Let us begin with a glutamate. It sat on a strand of our target, the heme-degrading monooxygenase of Halalkalibacterium halodurans, and in the starting complex both chains of an antibody Fv converged on it. Around it, the site spread across neighboring strands, a helical stretch and a loop. The structures and binding effects that follow were all computed, and none was measured.

Here is the target sequence: MVIVTNTSKITKGNGEKLIERFNKVGKVEFMEGFLGLEVLLTENTKDFDEVTVVTRWNTKDDFKNWTKSSAFRDAHSKREVPEYILENKISFYEVKVVRGPLTAAEAGNDSQAQAQ

And here is the starting antibody: VH: EVQLLESGGGLVQPGGSLRLSCAASGFELIFYTMSWVRQAPGKGLEWVSSIRPLAISGYYADSVKGRFTISRDNSKNTLYLQMNSLRAEDTAVYYCARLTPEKGTLLFYFDVWGQGTTVTVSS VL: QAVLTQPASLSASPGASASLTCTLRSGFNVGSYHIYWYQQKPGSPPQYLLRYYSDSDKQQGSGVPSRFSGSKDASANAGILLISGLQSEDEADYYCMIKHGRERVFGGGTKLTVL

The two are predicted to dock like this:
């Protein structure tokens, strides 16, 4: 499992404009290996807003296949580039460990099978 | 090894068009902010245009807005600059350059440059 | 008026220090900008040297000698590149740059001659 983040530096007060663009379902939700999307607003920035779009994928190649797809091109059709986005950076993370919540009953005899 | 190689420069008359290419190797263009920076003969550096990671369209200096279009072809890992309505003041060496973030920040510097391609706009 | 102004040329002796200034136009406050510096030798593309915002917020480019350093002169509204212990290989053009909004703005460059 991989996480790909897209972190944008945004003119102060305009972070919600980028966030609002993610309020609707896109074509990415139907891509092979897509596991989820979250949009984060960084707290306590002073001179700018910072927004991170987090996507989760089965493999790095599943993400790369999306960037080469018609779904990606359609979502990124010719529009004016938002002036409020000053910079953005793509980062890749290999997920090494995942731990989920447990109930007290699930933590009893069954917790030994959850070696991850 | 990370490399950028520009091509497509030449002599063109005012009002003409050229397309510059920048072939990238050792990294994928789509994950970096890519830029064109030009240098007129005997003059300083001038930022021309950039395209951000995952973007299809870019942004431009006022001097070239409406005349120049930055794009890339991800299957060829190649950056382009379509230059239309060329003027004498567009005469320059055109560099393709990569912006990379300082680790753990959103502070970007030009870390990789091509060797440039020369555009001459003359009657 | 240019956003960033650099003197066209500067000369200094080997082993001495050179102080290269990058003055921001009225309406720009040097204290609010990261100042980036690039070196360009004849026939070559520019190379990144360093970034300076404050003594606690700066970056040296990879492989750039510590004799290159950045500072600011708030009273002159200027960024400064200091090169100490000048060597003949430091003879080059030097550009400052800022990011203003989405755009990058270069100074006109200073030709440093090492006599």
């Amino acid at each position: 499992m991989v996480i790909v983040t897209n972190t944008s530096k945004i003119t102060k007060g305009n972070g919600e404009k980028l966030i609002e663009r993610f309020n609707k379902v896109g074509k990415v939700e139907f891509m092979e290996g897509f596991l989820g999307l979250e949009v984060l607003l960084t707290e306590n920035t002073k001179d700018f807003d910072e927004v991170t779009v987090v996507t989760r994928w089965n493999t790095k190649d599943d993400f790369k296949n999306w960037t080469k797809s018609s779904a990606f091109r359609d979502a990124h059709s010719k529009r004016e580039v938002p002036e409020y986005i000053l910079e953005n950076k793509i980062s890749f993370y290999e997920v090494k460990v995942v731990r989920g919540p447990l109930t007290a009953a699930e933590a009893g005899n069954d917790s030994q099978a959850q070696a991850q | 090894e990370v490399q950028l190689l520009e091509s497509g420069g030449g002599l063109v008359q005012p009002g003409g068009s050229l397309r510059l290419s920048c072939a990238a190797s050792g990294f994928e263009l789509i994950f970096y902010t890519m830029s064109w920076v030009r240098q007129a003969p005997g003059k300083g550096l001038e930022w021309v245009s950039s395209i951000r990671p995952l973007a299809i369209s870019g942004y431009y200096a006022d001097s070239v807005k409406g005349r120049f279009t930055i794009s890339r072809d991800n299957s060829k890992n190649t950056l382009y600059l379509q230059m239309n309505s060329l003027r004498a003041e567009d005469t320059a060496v055109y560099y393709c350059a990569r912006l990379t973030p300082e680790k753990g920040t959103l502070l970007f510097y030009f870390d990789v440059w091509g060797q440039g391609t020369t555009v001459t706009v003359s009657s | 008026q240019a956003v960033l102004t650099q003197p066209a040329s500067l000369s200094a002796s080997p082993g001495a220090s050179a102080s290269l200034t990058c003055t921001l136009r009225s309406g720009f406050n040097v204290g609010s900008y990261h100042i980036y510096w690039y070196q360009q030798k004849p026939g070559s593309p520019p190379q990144y040297l360093l970034r300076y915002y404050s003594d606690s917020d700066k970056q040296q480019g990879s492989g750039v000698p510590s004799r290159f350093s950045g500072s600011k002169d708030a009273s002159a509204n200027a960024g400064i590149l200091l090169i100490s212990g000048l060597q003949s290989e430091d003879e080059a053009d030097y550009y400052c740059m800022i990011k203003h909004g989405r755009e990058r703005v270069f100074g006109g460059g200073t030709k440093l001659t090492v006599l």

Numbering runs sequentially along each chain. I will mark antibody residues as heavy or light, so any other residue belongs to the target. Our glutamate, E87, formed salt bridges with light K99 and light R104, while heavy F108 lay against it. Try to anticipate each result as I name the substitution.

The first mutant carried heavy I56S, in CDR-H2, and predicted binding was probably reduced. The isoleucine had rested against R73 and H76 on a target helix, whereas serine only grazed H76. Next door, heavy S57 lost its hydrogen bond to the backbone of R79. A small polar side chain may simply have covered too little of the helix. The starting design stayed in place.

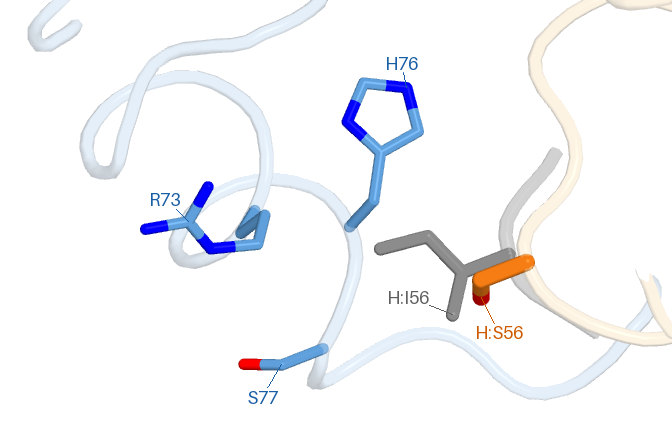
Heavy I56S beside R73, H76 and S77, with the old side chain in gray, the new one in orange and the target's residues in blue. Here and below, any dashes link polar atoms that lie close in one sampled model; some don't hold up in repeat predictions, and the text doesn't count them.

Predicted binding after heavy P53N, in the same loop, deteriorated sharply. The proline had nestled against N88 and I90, with a hydrogen bond from its backbone to N88. With asparagine, the antibody could not be placed reliably on the target, so I have no new contacts to describe. Proline restricts the backbone, and my inference is that it helped hold CDR-H2 in shape. It was retained.

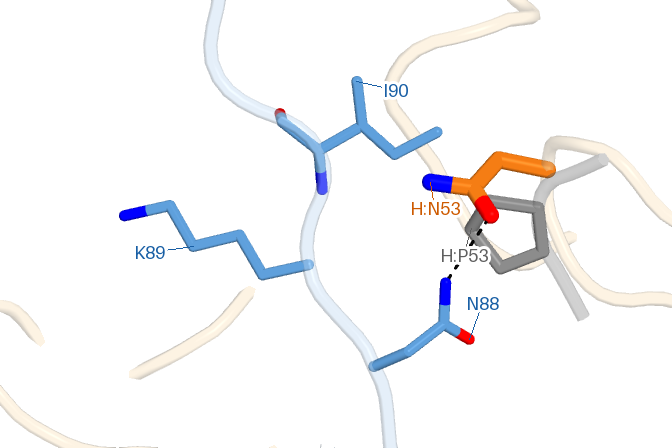
Heavy P53N, shown with target residues N88, K89 and I90.

Against the best design so far, heavy R52G was predicted to leave binding about the same. This CDR-H2 arginine had contacted I85, E87 and N88, with hydrogen bonds to N88 and the I85 backbone. Glycine kept only a faint touch on N88. You might have expected a penalty, and the contacts did not explain its absence. With nothing gained, the substitution was dropped.

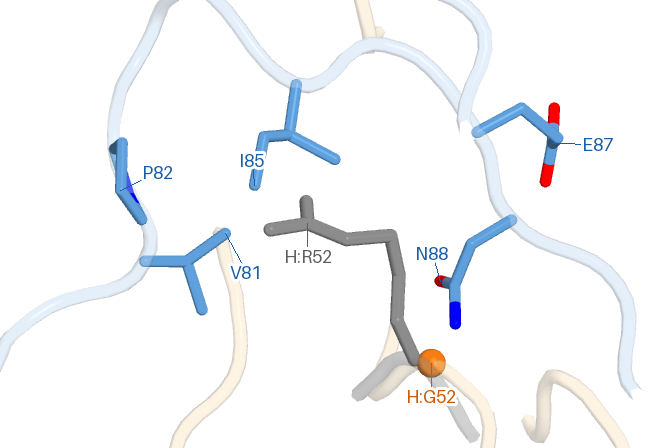
Heavy R52G, with V81, P82, I85, E87 and N88 of the target.

Following heavy E28D, in CDR-H1, computed binding was essentially unaltered. Glutamate had formed a salt bridge with K64 on a target helix, and the shorter aspartate preserved it. Elsewhere, heavy N74 gained a hydrogen bond to T67, while heavy S57 lost its bond to the R79 backbone. Either acid apparently reached the lysine well enough, and the glutamate stayed.

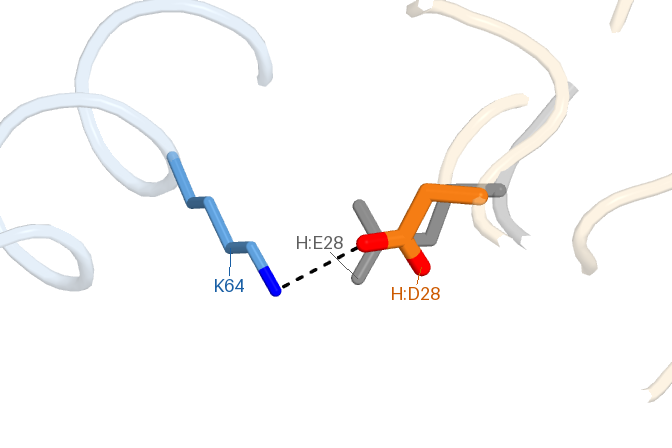
Heavy E28D opposite the target's K64.

Modelled binding after heavy I56F improved. Where isoleucine had met R73 and H76, phenylalanine kept both and extended to F72 and S77. A broad aromatic ring can lie against other rings and along an arginine side chain, which plausibly suited this helical patch. The backbone hydrogen bond from heavy P53 to N88 disappeared, yet the mutant came out ahead. It became the best design so far, and heavy F56 was carried forward.

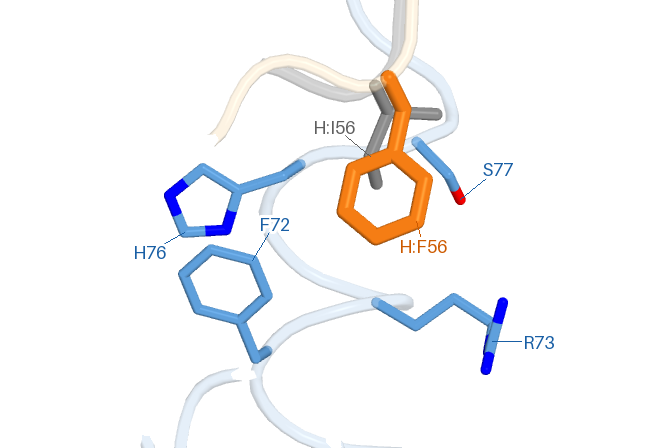
Heavy I56F, shown with target residues F72, R73, H76 and S77.

Against that new design, heavy R52T was predicted to give a comparable binder. Threonine merely brushed V81 and N88, giving up the arginine's hydrogen bonds. Heavy L106 also lost contact with T7, E50 and K89, while hydrogen bonds appeared from the heavy P53 backbone to N88 and from light R102 to the V81 backbone. As with glycine, the arginine looked replaceable, but replacing it brought no advantage, so it remained.

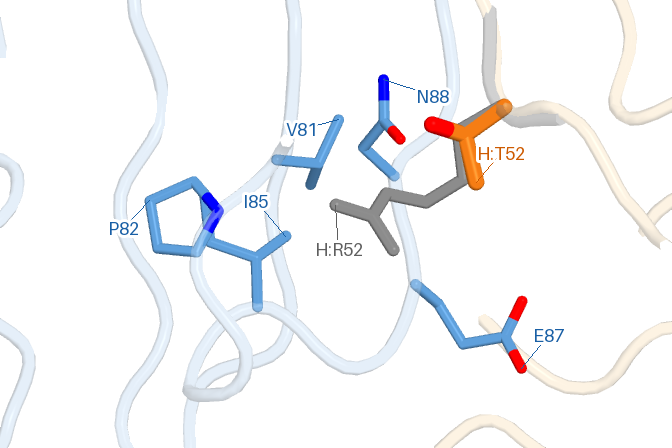
A close view of heavy R52T with the target's V81, P82, I85, E87 and N88.

Following heavy L106F, in CDR-H3, expected binding was much as before. Leucine had lain across T7, K9, E50 and K89 on the target's strands. Phenylalanine kept T7, K9 and K89, and exchanged E50 for S8 and E87. Among the shifts elsewhere, heavy I30 gained contact with F72, but light K99 lost its hydrogen bond to the L86 backbone and light R102 withdrew from E83 and L86. Gains and losses may have cancelled, and the leucine was kept.

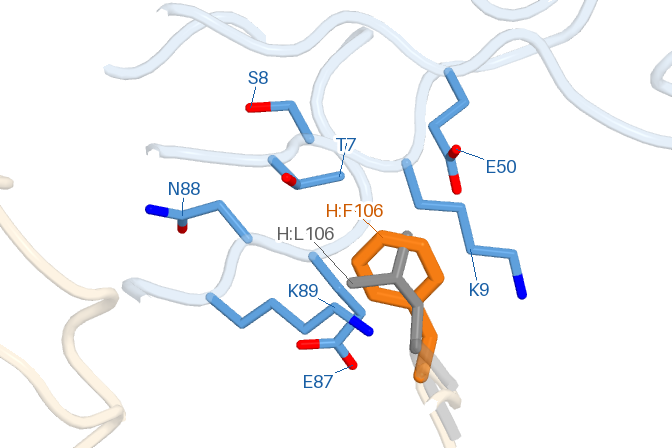
Heavy L106F among target residues including T7, K9, E50, E87 and K89.

Computed binding after heavy F108R, also in CDR-H3, deteriorated greatly. The phenylalanine had rested against E87 and K89. Arginine left K89 but stayed on E87, adding a salt bridge to it and a hydrogen bond to the N88 backbone. That sounds attractive, but remember that light K99 and light R104 already paired with E87. Another positive charge may have crowded them and been costly to take out of water. Other contacts shifted in both directions, including the loss of S77 by heavy F56. The mutant was set aside.

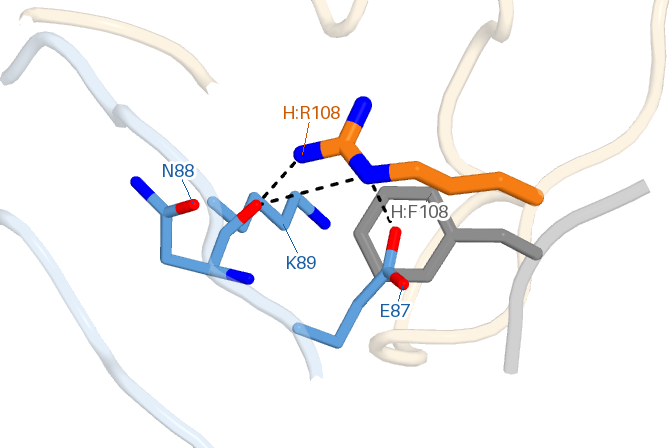
Heavy F108R, with E87, N88 and K89 of the target.

Against the best design so far, heavy S57L was predicted to make a slightly better binder. In that design, this CDR-H2 serine had only skimmed R79 and V81. Leucine settled along K78, R79 and E80 in the target loop. These residues are charged, but their side chains have hydrocarbon stems, which probably offered leucine a useful surface. Heavy R52 meanwhile gained a hydrogen bond to the L86 backbone, losing its bond to N88 and its packing against I85. Heavy L57 was carried forward alongside heavy F56.

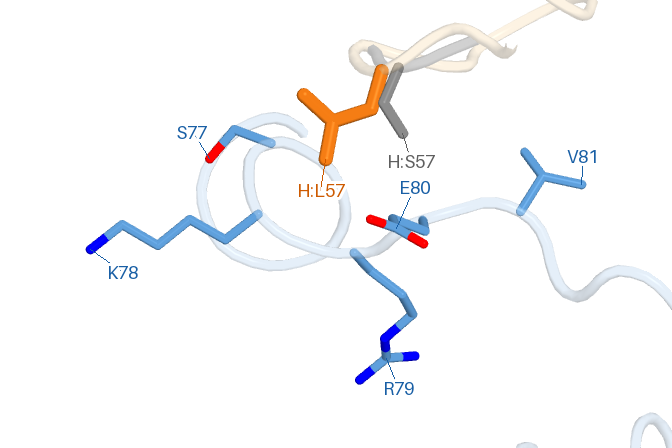
Heavy S57L beside the target stretch from S77 to V81.

Following heavy I30T, in CDR-H1, modelled binding was effectively unaltered. By then the isoleucine had only a marginal contact with T67, and threonine made no lasting contact at all. Heavy R52 regained its hydrogen bond to N88 and heavy L54 reached T67, while heavy P53 no longer lay against N88. The position seemed to contribute little directly, and the substitution was not adopted.

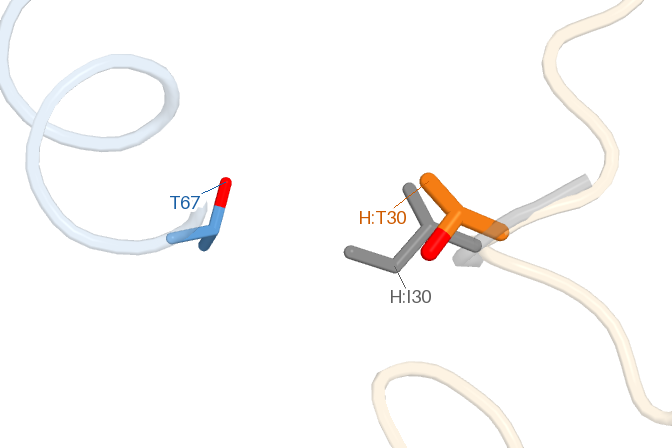
Heavy I30T, shown with the target's T67.

Predicted binding after heavy T33L, also in CDR-H1, deteriorated. Threonine had been just within reach of N88, and leucine was just within reach of E87. Some contacts appeared elsewhere, such as heavy F31 with T67, while heavy L57 lost K78 and light R102 lost its packing against E83. The larger side chain may have nudged neighboring loops, though the contacts offered no clear explanation. Threonine stayed.

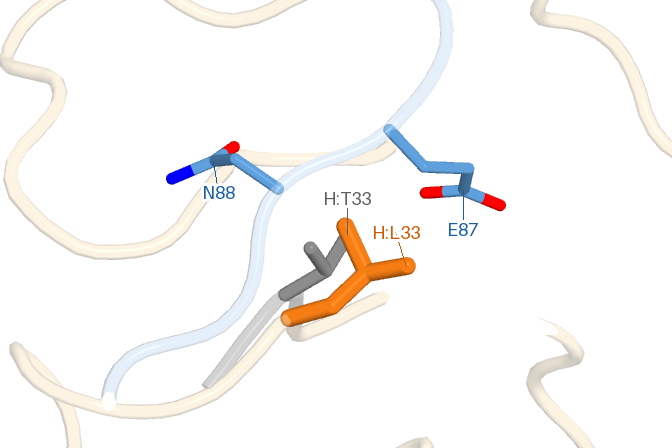
A close view of heavy T33L with target residues E87 and N88.

Against the best design so far, heavy F31Y was predicted to leave the antibody a slightly better binder. This CDR-H1 phenylalanine had sat against F63, K64 and F92, where helix and strand came together. Tyrosine held on to F63 and F92 and let go of K64. No hydrogen bond to the target appeared for its hydroxyl, so the small gain went unexplained by the contacts. Heavy Y31 joined the substitutions carried forward.

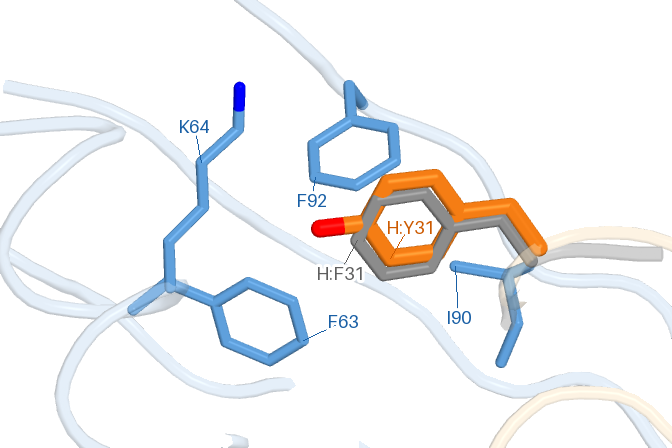
Heavy F31Y, with F63, K64, I90 and F92 of the target.

Following heavy F56T, predicted binding was severely reduced. The ring had spanned F72, R73, H76 and S77, and with threonine no trustworthy arrangement of the complex emerged. Think back over this position: serine was probably worse than isoleucine, phenylalanine was better than isoleucine, and threonine fell far below phenylalanine. Together, these predictions suggested that the helix needed a large hydrophobic partner. Phenylalanine was retained.

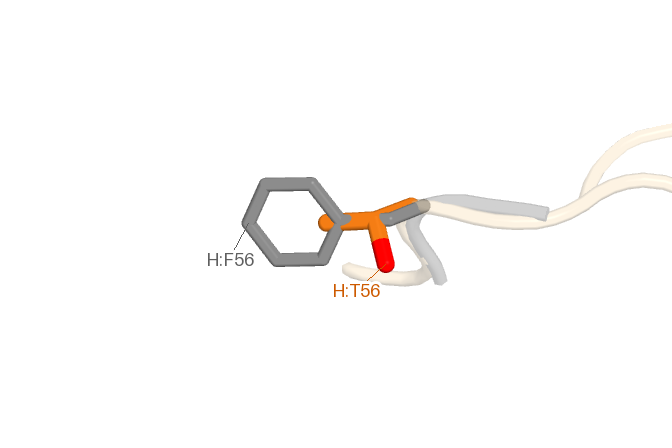
Heavy F56T, with the previous antibody superimposed on the new pose and no target residue near enough to draw.

Computed binding after heavy L106D deteriorated. Leucine had covered T7, K9, E50 and K89. Aspartate lay against K9 alone and formed a salt bridge with it, but this brought its negative charge close to E50. Contacts also shifted along the target loop, where heavy L57 lost E80. Repulsion and lost coverage probably outweighed the salt bridge, a reading consistent with the tolerance for uncharged phenylalanine here. The leucine stayed.

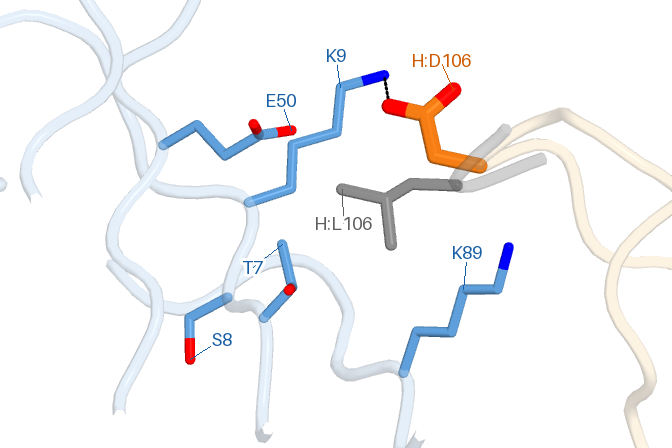
Heavy L106D, shown with target residues T7, S8, K9, E50 and K89.

So the best design overall carried heavy F31Y, heavy I56F and heavy S57L. It was predicted to bind far better than the starting antibody, and its interface was modelled with confidence.

Here is its sequence: VH: EVQLLESGGGLVQPGGSLRLSCAASGFELIYYTMSWVRQAPGKGLEWVSSIRPLAFLGYYADSVKGRFTISRDNSKNTLYLQMNSLRAEDTAVYYCARLTPEKGTLLFYFDVWGQGTTVTVSS VL: QAVLTQPASLSASPGASASLTCTLRSGFNVGSYHIYWYQQKPGSPPQYLLRYYSDSDKQQGSGVPSRFSGSKDASANAGILLISGLQSEDEADYYCMIKHGRERVFGGGTKLTVL

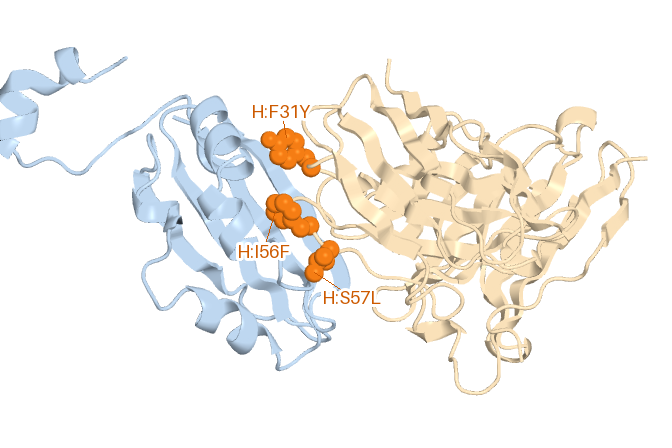
The whole final complex, with the target in pale blue, the antibody in pale orange and the side chains that differ from the start as orange spheres.

What, then, did this target want from a binder? Above all, the predictions favored broad hydrophobic coverage from CDR-H2: an aromatic ring at heavy position 56 against F72, R73, H76 and S77, and, more modestly, a leucine at heavy 57 along K78 and E80. They favored keeping proline at heavy 53 beside I90, and slightly preferred tyrosine to phenylalanine at heavy 31, facing F63 and F92. On the strands, they favored leucine or phenylalanine at heavy 106 and phenylalanine at heavy 108. Either acid served at heavy 28 opposite K64, and heavy 30 and heavy 52 tolerated the replacements tried. Light K99 and light R104 still paired with E87 in the final design, although no mutant tested them.

The predictions argued against small polar side chains at heavy 56, asparagine at heavy 53 and the extra bulk of leucine at heavy 33. They also argued against trading hydrophobic contact for charge at heavy 106 or heavy 108. In both places the new salt bridge formed, close to other charges, and predicted binding still fell.